Side-chain changes in a minibinder against a lysine-specific demethylase-like protein

The target is a lysine-specific demethylase-like protein, possibly just one domain of it: MQVNFSGKENQFKVPHYKVGDEVLAFSYISGKFFVGTISAVTSYADNNQSVVNYTIMIDENKGVPNIPESLVFDNKEDAKEWINALDKDLINI

The starting binder has 67 residues: MSISKRARRILERDAAEFRRQLRILNRGGALRIEAKKGASPSGVPSKDEMRATTQEHLRVVEAMLAQ

A model of the two together, with the target as the first chain:
Amino acid sequence: MQVNFSGKENQFKVPHYKVGDEVLAFSYISGKFFVGTISAVTSYADNNQSVVNYTIMIDENKGVPNIPESLVFDNKEDAKEWINALDKDLINI
Amino acid sequence: MSISKRARRILERDAAEFRRQLRILNRGGALRIEAKKGASPSGVPSKDEMRATTQEHLRVVEAMLAQ
Repeated sequence: MQVNFSGKENQFKVPHYKVGDEVLAFSYISGKFFVGTISAVTSYADNNQSVVNYTIMIDENKGVPNIPESLVFDNKEDAKEWINALDKDLINI
Repeated sequence: MSISKRARRILERDAAEFRRQLRILNRGGALRIEAKKGASPSGVPSKDEMRATTQEHLRVVEAMLAQ
């Protein structure tokens, strides 16, 4: 595992997922849920804020970069809760 | 057709998150990248890739909010 960073280590929040985890995620760019394997975890920090993004490989040479942690899900139930809020609005459209 | 208040809040939160990430990337704030050792370039994002992808996510979310 390779780690590159600037700034102080303790200003970053602990990511929920790690390189190698298989996850369910959503991309606004494709408008679709997808399953893939995390190839990179990117943490950003300034002042009192810390955010985490993931690069998720869907095959050997194709990855979806910069998926925020809020769009990566532990299980289908969490994904359902998220999509239900948007599905109601999409259905109403 | 209108977006519900709940869906709007979700989209606005995500847009704010993407804007925050762009701010940090643009001004060179603290950045930590954890990647597979020896990973191919397609599996490890550059700063330019991170910026471009985040901008595209933001454009999509802003378009959804504008409906």

The binder's first helix runs from target Ala85 and Leu86 past Tyr28 to Tyr44 and Asp46. Its strand pairs with the target backbone at Val41, Ser43 and Ala45, and its second helix returns across target Asn66, Ile29 and Tyr28. All structures and effects on binding here are computed, not measured. Each variant changes the current lead, meaning the best binder so far.

The first variant combines arginine 6 to asparagine, glutamine 21 to asparagine, arginine 27 to lysine and glutamate 34 to arginine, and is predicted to be indistinguishable from the starting design. Binder Asn21 still hydrogen bonds to target Asn53, and Arg34 keeps the backbone pairing with target Val41. Lys27 gives up the salt bridge to target Asp46, with no evident net cost.

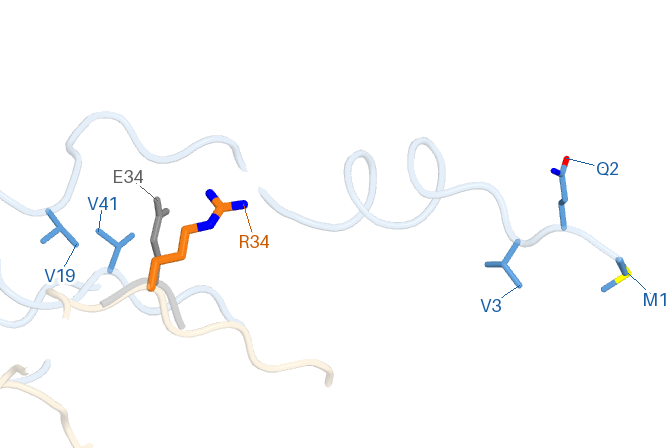
Glutamate 34 to arginine, with the old side chain gray, the new one orange, and target residues including Met1, Val3 and Val41 blue. Each close-up shows one of several predicted models, with close polar atoms joined by dashes; a bond that most other predictions lack is treated as absent in the text.

In terms of predicted binding, isoleucine 24 to lysine with glutamate 56 to phenylalanine is a step backward. Binder Ile24 lies across target Tyr44, Ala45 and Asp46. Lysine covers less of that surface and pairs with target Asp46, while binder Arg27 loses its own bridge there. Packing may have been sacrificed merely to move a salt bridge, though Phe56, still against target Ile29, could also contribute.

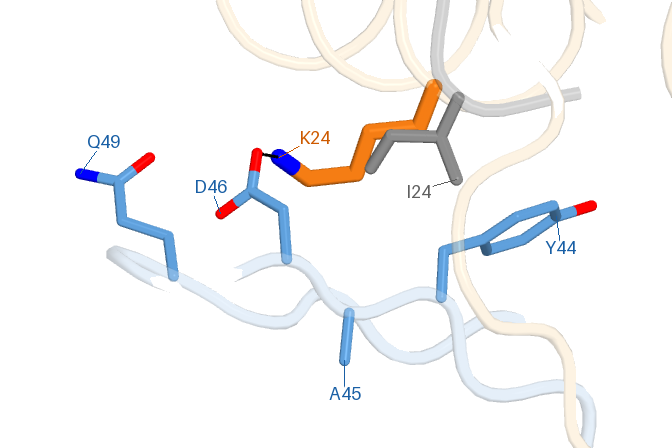
Isoleucine 24 to lysine beside target Tyr44, Ala45, Asp46 and Gln49.

The variant with arginine 6 to glutamine, aspartate 14 to valine, glutamate 17 to leucine and glutamate 34 to tryptophan is expected to bind on par with the current lead. Val14 cannot hydrogen bond to target Tyr28 but reaches target Leu71, and Trp34 settles against target Pro15, Val41 and Ser43. The whole binder shifts, so gains and losses are hard to assign.

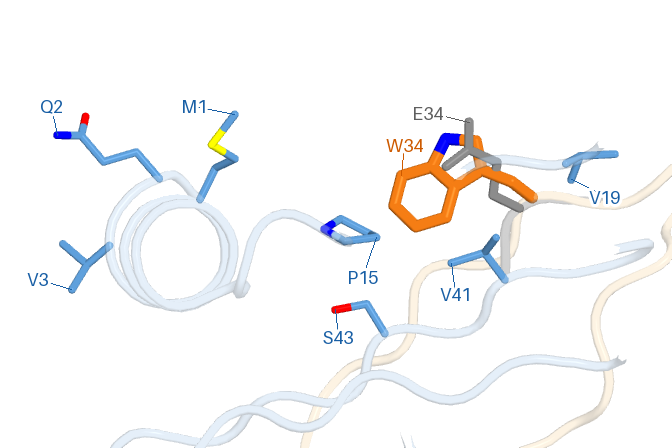
Glutamate 34 to tryptophan near target Pro15, Val41 and Ser43.

With arginine 27 to serine alone, binding is expected to stay level. The salt bridge to target Asp46 disappears and serine finds no lasting partner, which suggests this ion pair is dispensable. The starting design remains the lead.

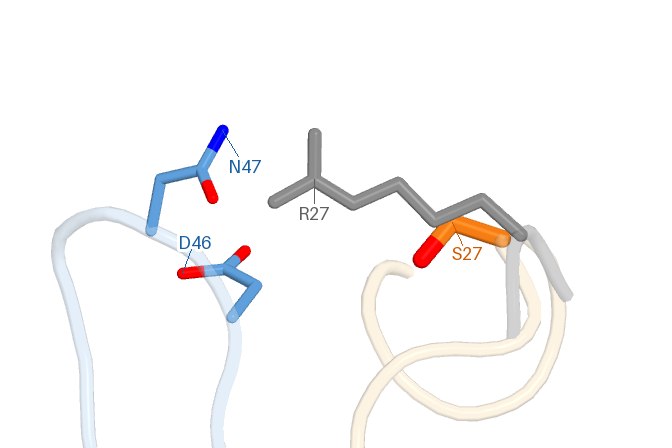
Arginine 27 to serine with target Asp46 and Asn47.

Alanine 7 to serine is predicted to bind more tightly and becomes the current lead. Where alanine simply rests on target Leu86, serine hydrogen bonds to both the backbone and side chain of target Asp87. The backbone of binder Ser4 now bonds to that aspartate too. A small hydroxyl seems to secure this end of the helix while needing little extra room.

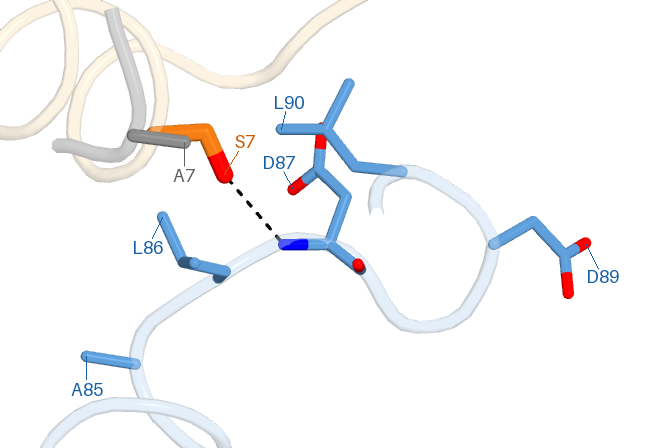
Alanine 7 to serine among target Ala85, Leu86 and Asp87.

Isoleucine 10 to methionine with proline 45 to glutamate is a computed loss for binding. Met10 adds target Trp82 to its contacts and Glu45 meets target Pro65, but binder Leu31 loses its hydrogen bonds to target Ser6. Both replacements are more flexible than the originals, which might outweigh the extra packing.

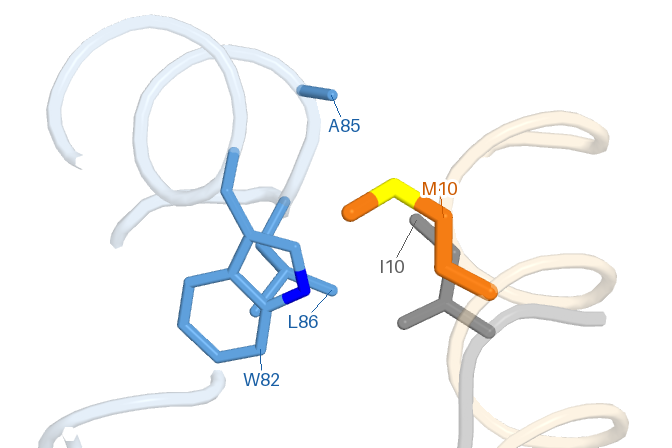
Isoleucine 10 to methionine with target Trp82, Ala85 and Leu86.

A variant carrying isoleucine 10 to valine, leucine 25 to methionine, isoleucine 33 to threonine and alanine 35 to leucine is expected to show weaker binding. Val10 no longer reaches target Ala85. Binder positions 33 and 35 trade backbone pairing with target Asn4 and Gln2 for contacts with target Thr42 and Ala40, possibly a poor exchange.

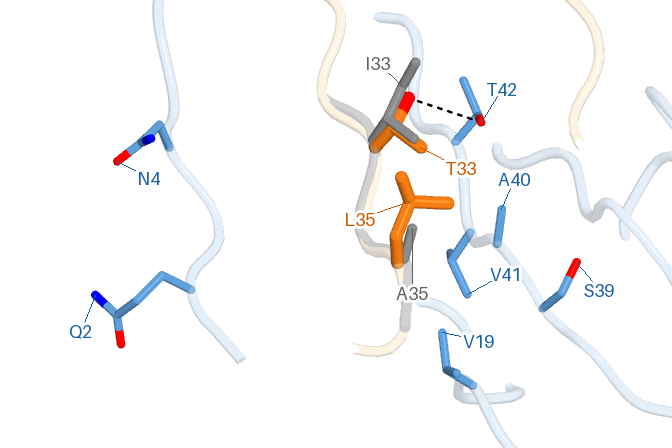
Isoleucine 33 to threonine and alanine 35 to leucine near target Gln2, Asn4, Ala40 and Thr42.

Once serine 4 to aspartate and lysine 37 to methionine go in, predicted binding decreases. Met37 leans on target Met1, but position 4 is the likelier cause. A hydrogen bond donor to target Asp87 becomes a negative charge beside it, and binder Ser7 also loses its bond to that side chain.

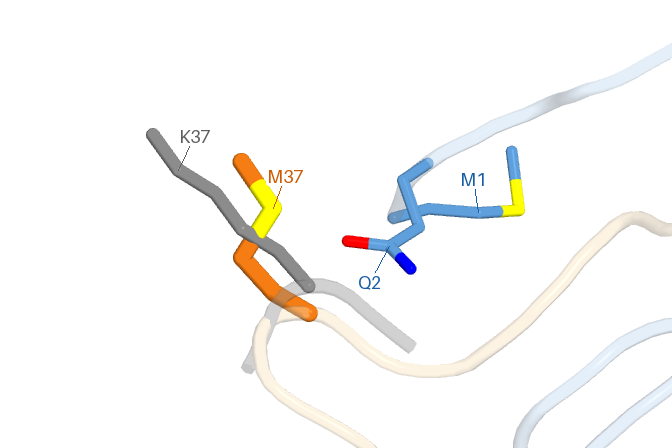
Lysine 37 to methionine beside target Met1 and Gln2.

Leucine 31 to isoleucine, lysine 36 to alanine, glycine 43 to alanine and histidine 57 to serine together are modelled as tighter, and all four join Ser7 in the current lead. Ile31 stays on target Tyr44, while binder Ile33 and Ala35 gain packing against target Thr42 and Ala40. Yet backbone bonds to target Asn4, Ser6 and Ser39 are lost, and Ser57 only grazes the target, so contacts do not readily explain the gain. Isoleucine's preference for strands and alanine's stiffening of a glycine site may help the binder hold its shape.

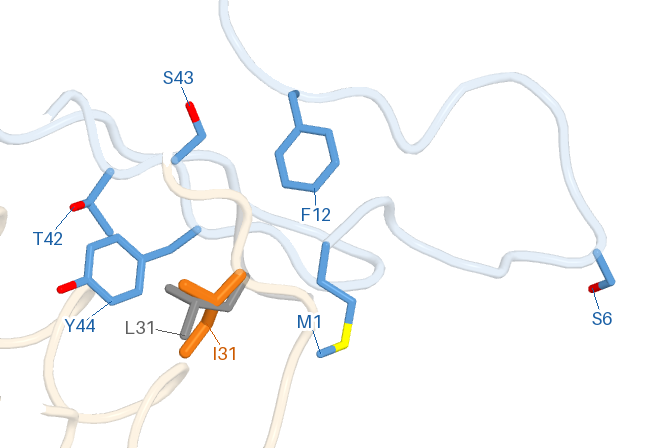
Leucine 31 to isoleucine near target Ser6, Thr42 and Tyr44.

For predicted binding, combining arginine 6 to lysine, isoleucine 10 to leucine, leucine 11 to phenylalanine and arginine 32 to alanine is a setback. Leu10 and Phe11 both reach target Trp82, and Ala32 preserves the strand pairing. However, binder Ser4 and Ser7 lose hydrogen bonds to target Asp87, perhaps because the new packing reseats the helix.

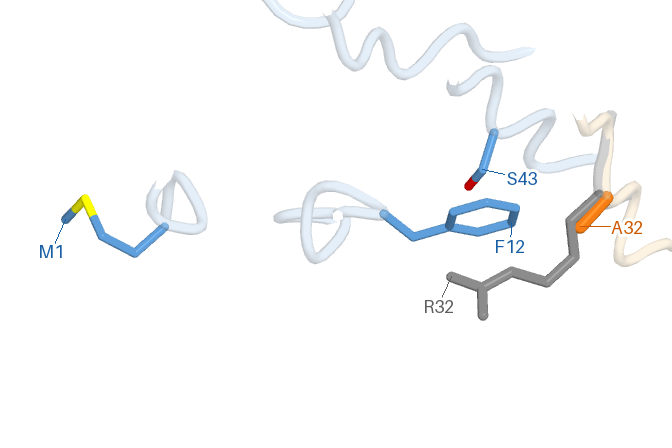
Arginine 32 to alanine with target Met1, Phe12 and Ser43.

The variant with serine 7 to histidine, isoleucine 10 to leucine, leucine 11 to alanine and serine 42 to aspartate is expected to bind more weakly. His7 touches more surface and hydrogen bonds to target Asp89, but the serine bonds to target Asp87 are gone. Ala11 is also too short to replace leucine against target Tyr28 and Leu90. Either loss could matter.

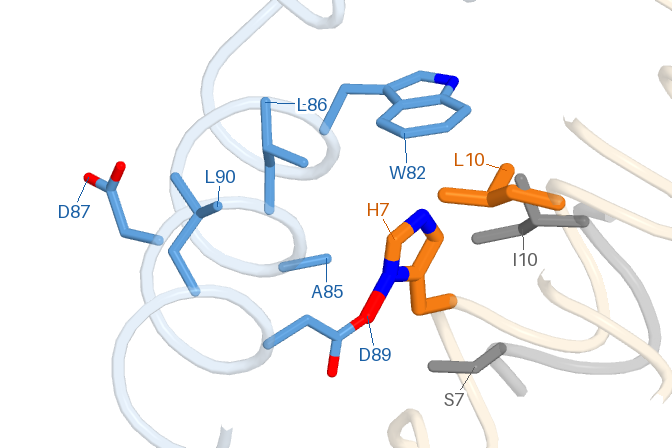
Serine 7 to histidine and isoleucine 10 to leucine near target Trp82, Leu86, Asp87 and Asp89.

With arginine 13 to proline and phenylalanine 18 to tyrosine, binding is expected to hold steady, so neither is kept. Position 13 has no stable target contact either way, and tyrosine's ring sits on target Tyr28 and Pro68 as phenylalanine's does. Proline within a helix is normally a folding risk, although no net penalty appears here.

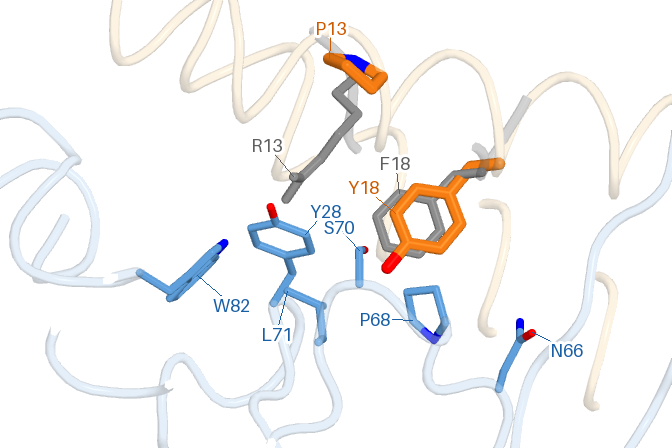
Phenylalanine 18 to tyrosine and arginine 13 to proline, shown with target Tyr28, Pro68 and Trp82.

Serine 42 to alanine is computed to be indistinguishable from the current lead, which stays as it is. Both residues only skim the target around Met57 and Asn61, so this hydroxyl apparently has little to do.

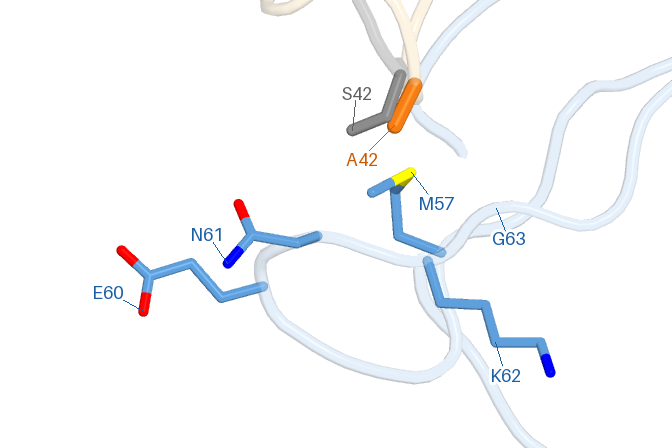
Serine 42 to alanine near target Met57, Asn61 and Gly63.

Isoleucine 31 to leucine with arginine 32 to threonine is a step down in modelled binding. Leu31 adds contact with target Thr42, and Thr32 keeps the backbone pairing with target Ser43. But binder positions 30 and 32 both come away from target Phe12, and uncovering that ring may be the cost.

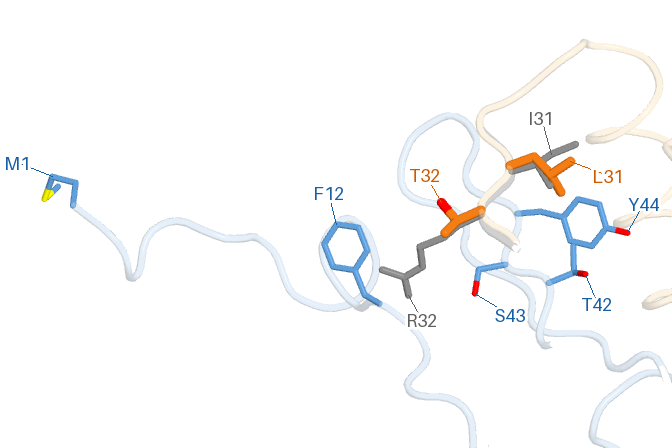
Arginine 32 to threonine and isoleucine 31 to leucine with target Phe12, Ser43 and Tyr44.

The variant combining serine 7 to alanine, isoleucine 31 to leucine, alanine 36 to lysine and serine 42 to lysine is predicted to show weaker binding. Backbone pairing with target Asn4 and Ser6 returns, and Lys42 meets target Asn61. That apparently cannot compensate for binder positions 4 and 7 both releasing target Asp87.

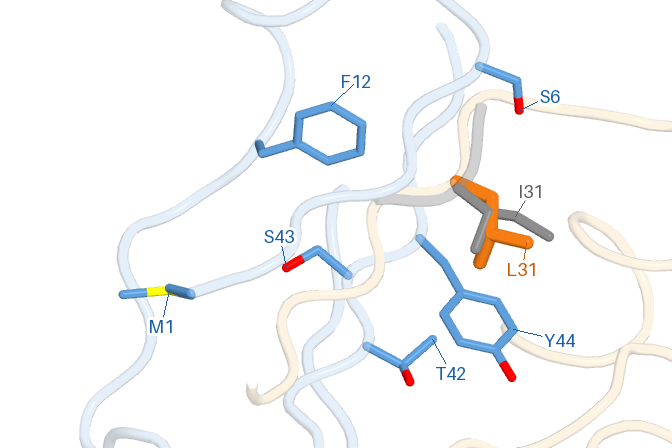
Isoleucine 31 to leucine near target Ser6, Phe12 and Tyr44.

After changing arginine 6 to tyrosine, binding is expected to fall. The ring keeps contact with target Ala85 and adds target Glu81, yet binder Ser4 and Ser7 lose hydrogen bonds to target Asp87. As a single change, this is good evidence that a neighbor can disturb the serines enough to outweigh its own added packing.

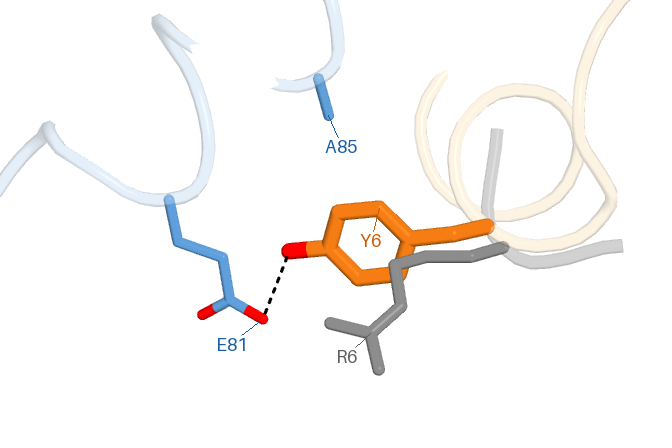
Arginine 6 to tyrosine with target Glu81 and Ala85.

Serine 4 to arginine with alanine 36 to threonine is predicted to be looser than the current lead. Thr36 stays at the fringe of the interface. Arginine might seem suited to an acidic patch, but it only brushes target Asp89 and forfeits serine's bonds to target Asp87. Since variants with either charge at position 4 fare worse, short hydrogen bonding geometry probably matters more than charge.

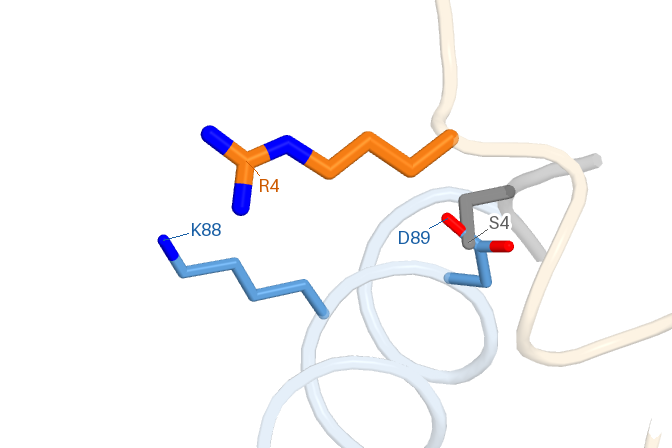
Serine 4 to arginine near target Lys88 and Asp89, with the old binder overlaid on the new pose.

In computed binding, aspartate 14 to asparagine, leucine 25 to lysine, alanine 35 to leucine and methionine 64 to lysine together lose ground. Asn14 keeps the hydrogen bond to target Tyr28 but drops the one to target Ser70. Lys64 leaves target Tyr28, and Lys25 brings a charge against target Tyr44. Poorer surroundings for these tyrosines may outweigh Leu35's backbone pairing with target Gln2.

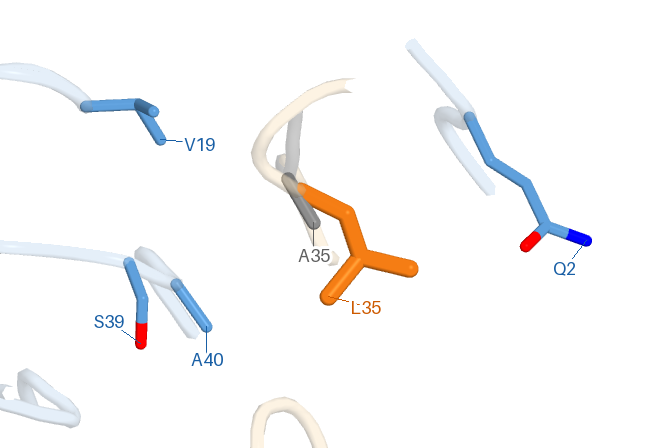
Alanine 35 to leucine with target Gln2, Val19, Ser39 and Ala40.

The variant with methionine 1 to histidine and serine 2 to proline is expected to bind more strongly, and both changes are kept. Neither position holds a target contact before or after, so the interface offers no explanation. Proline might restrain the binder segment leading into Ser4, but that is conjecture.

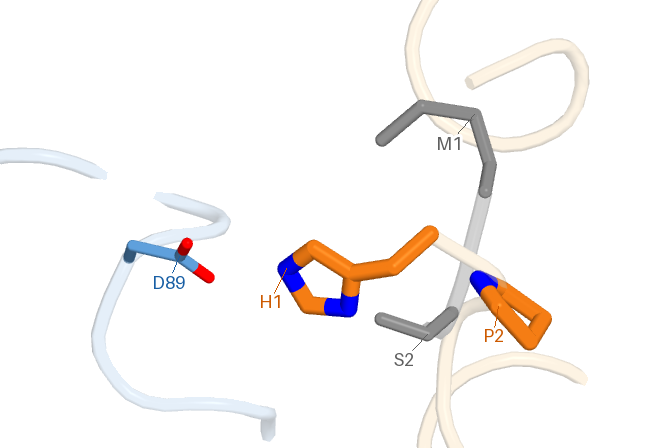
Serine 2 to proline and methionine 1 to histidine, shown with target Asp89.

That variant is the best overall, with a confidently modelled interface and a large predicted improvement over the start. It carries His1, Pro2, Ser7, Ile31, Ala36, Ala43 and Ser57: HPISKRSRRILERDAAEFRRQLRILNRGGAIRIEAAKGASPSAVPSKDEMRATTQESLRVVEAMLAQ

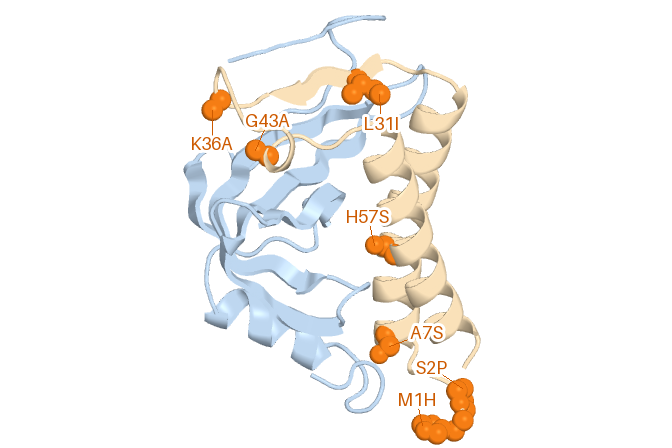
The final complex, with the target pale blue, the binder pale orange and side chains that differ from the start as orange spheres.

The predictions most clearly favor small hydrogen bond donors at binder positions 4 and 7, facing target Asp87. Serine suits both, and every variant that erodes this network fares worse. They also favor retaining a hydrophobic face: Ile10 on target Ala85 and Leu86, Leu11, an aromatic residue 18 and Met64 around target Tyr28, and Ile24, Leu25 and Ile31 around target Tyr44. Binder Asp14 supplies hydrogen bonds to target Tyr28 and Ser70, while the strand pairs with target Val41, Ser43 and Ala45 and covers target Phe12. These latter preferences are less certain because they come from combined changes.

Binder positions 27 and 42 each accept a smaller residue, and position 34 appears tolerant while its backbone stays paired. The predictions argue against charge at position 4, aromatic bulk at 6, 7 or 11, and lysine in place of hydrophobic interface residues. Extra packing does not appear worth having when it costs the hydrogen bonds to target Asp87.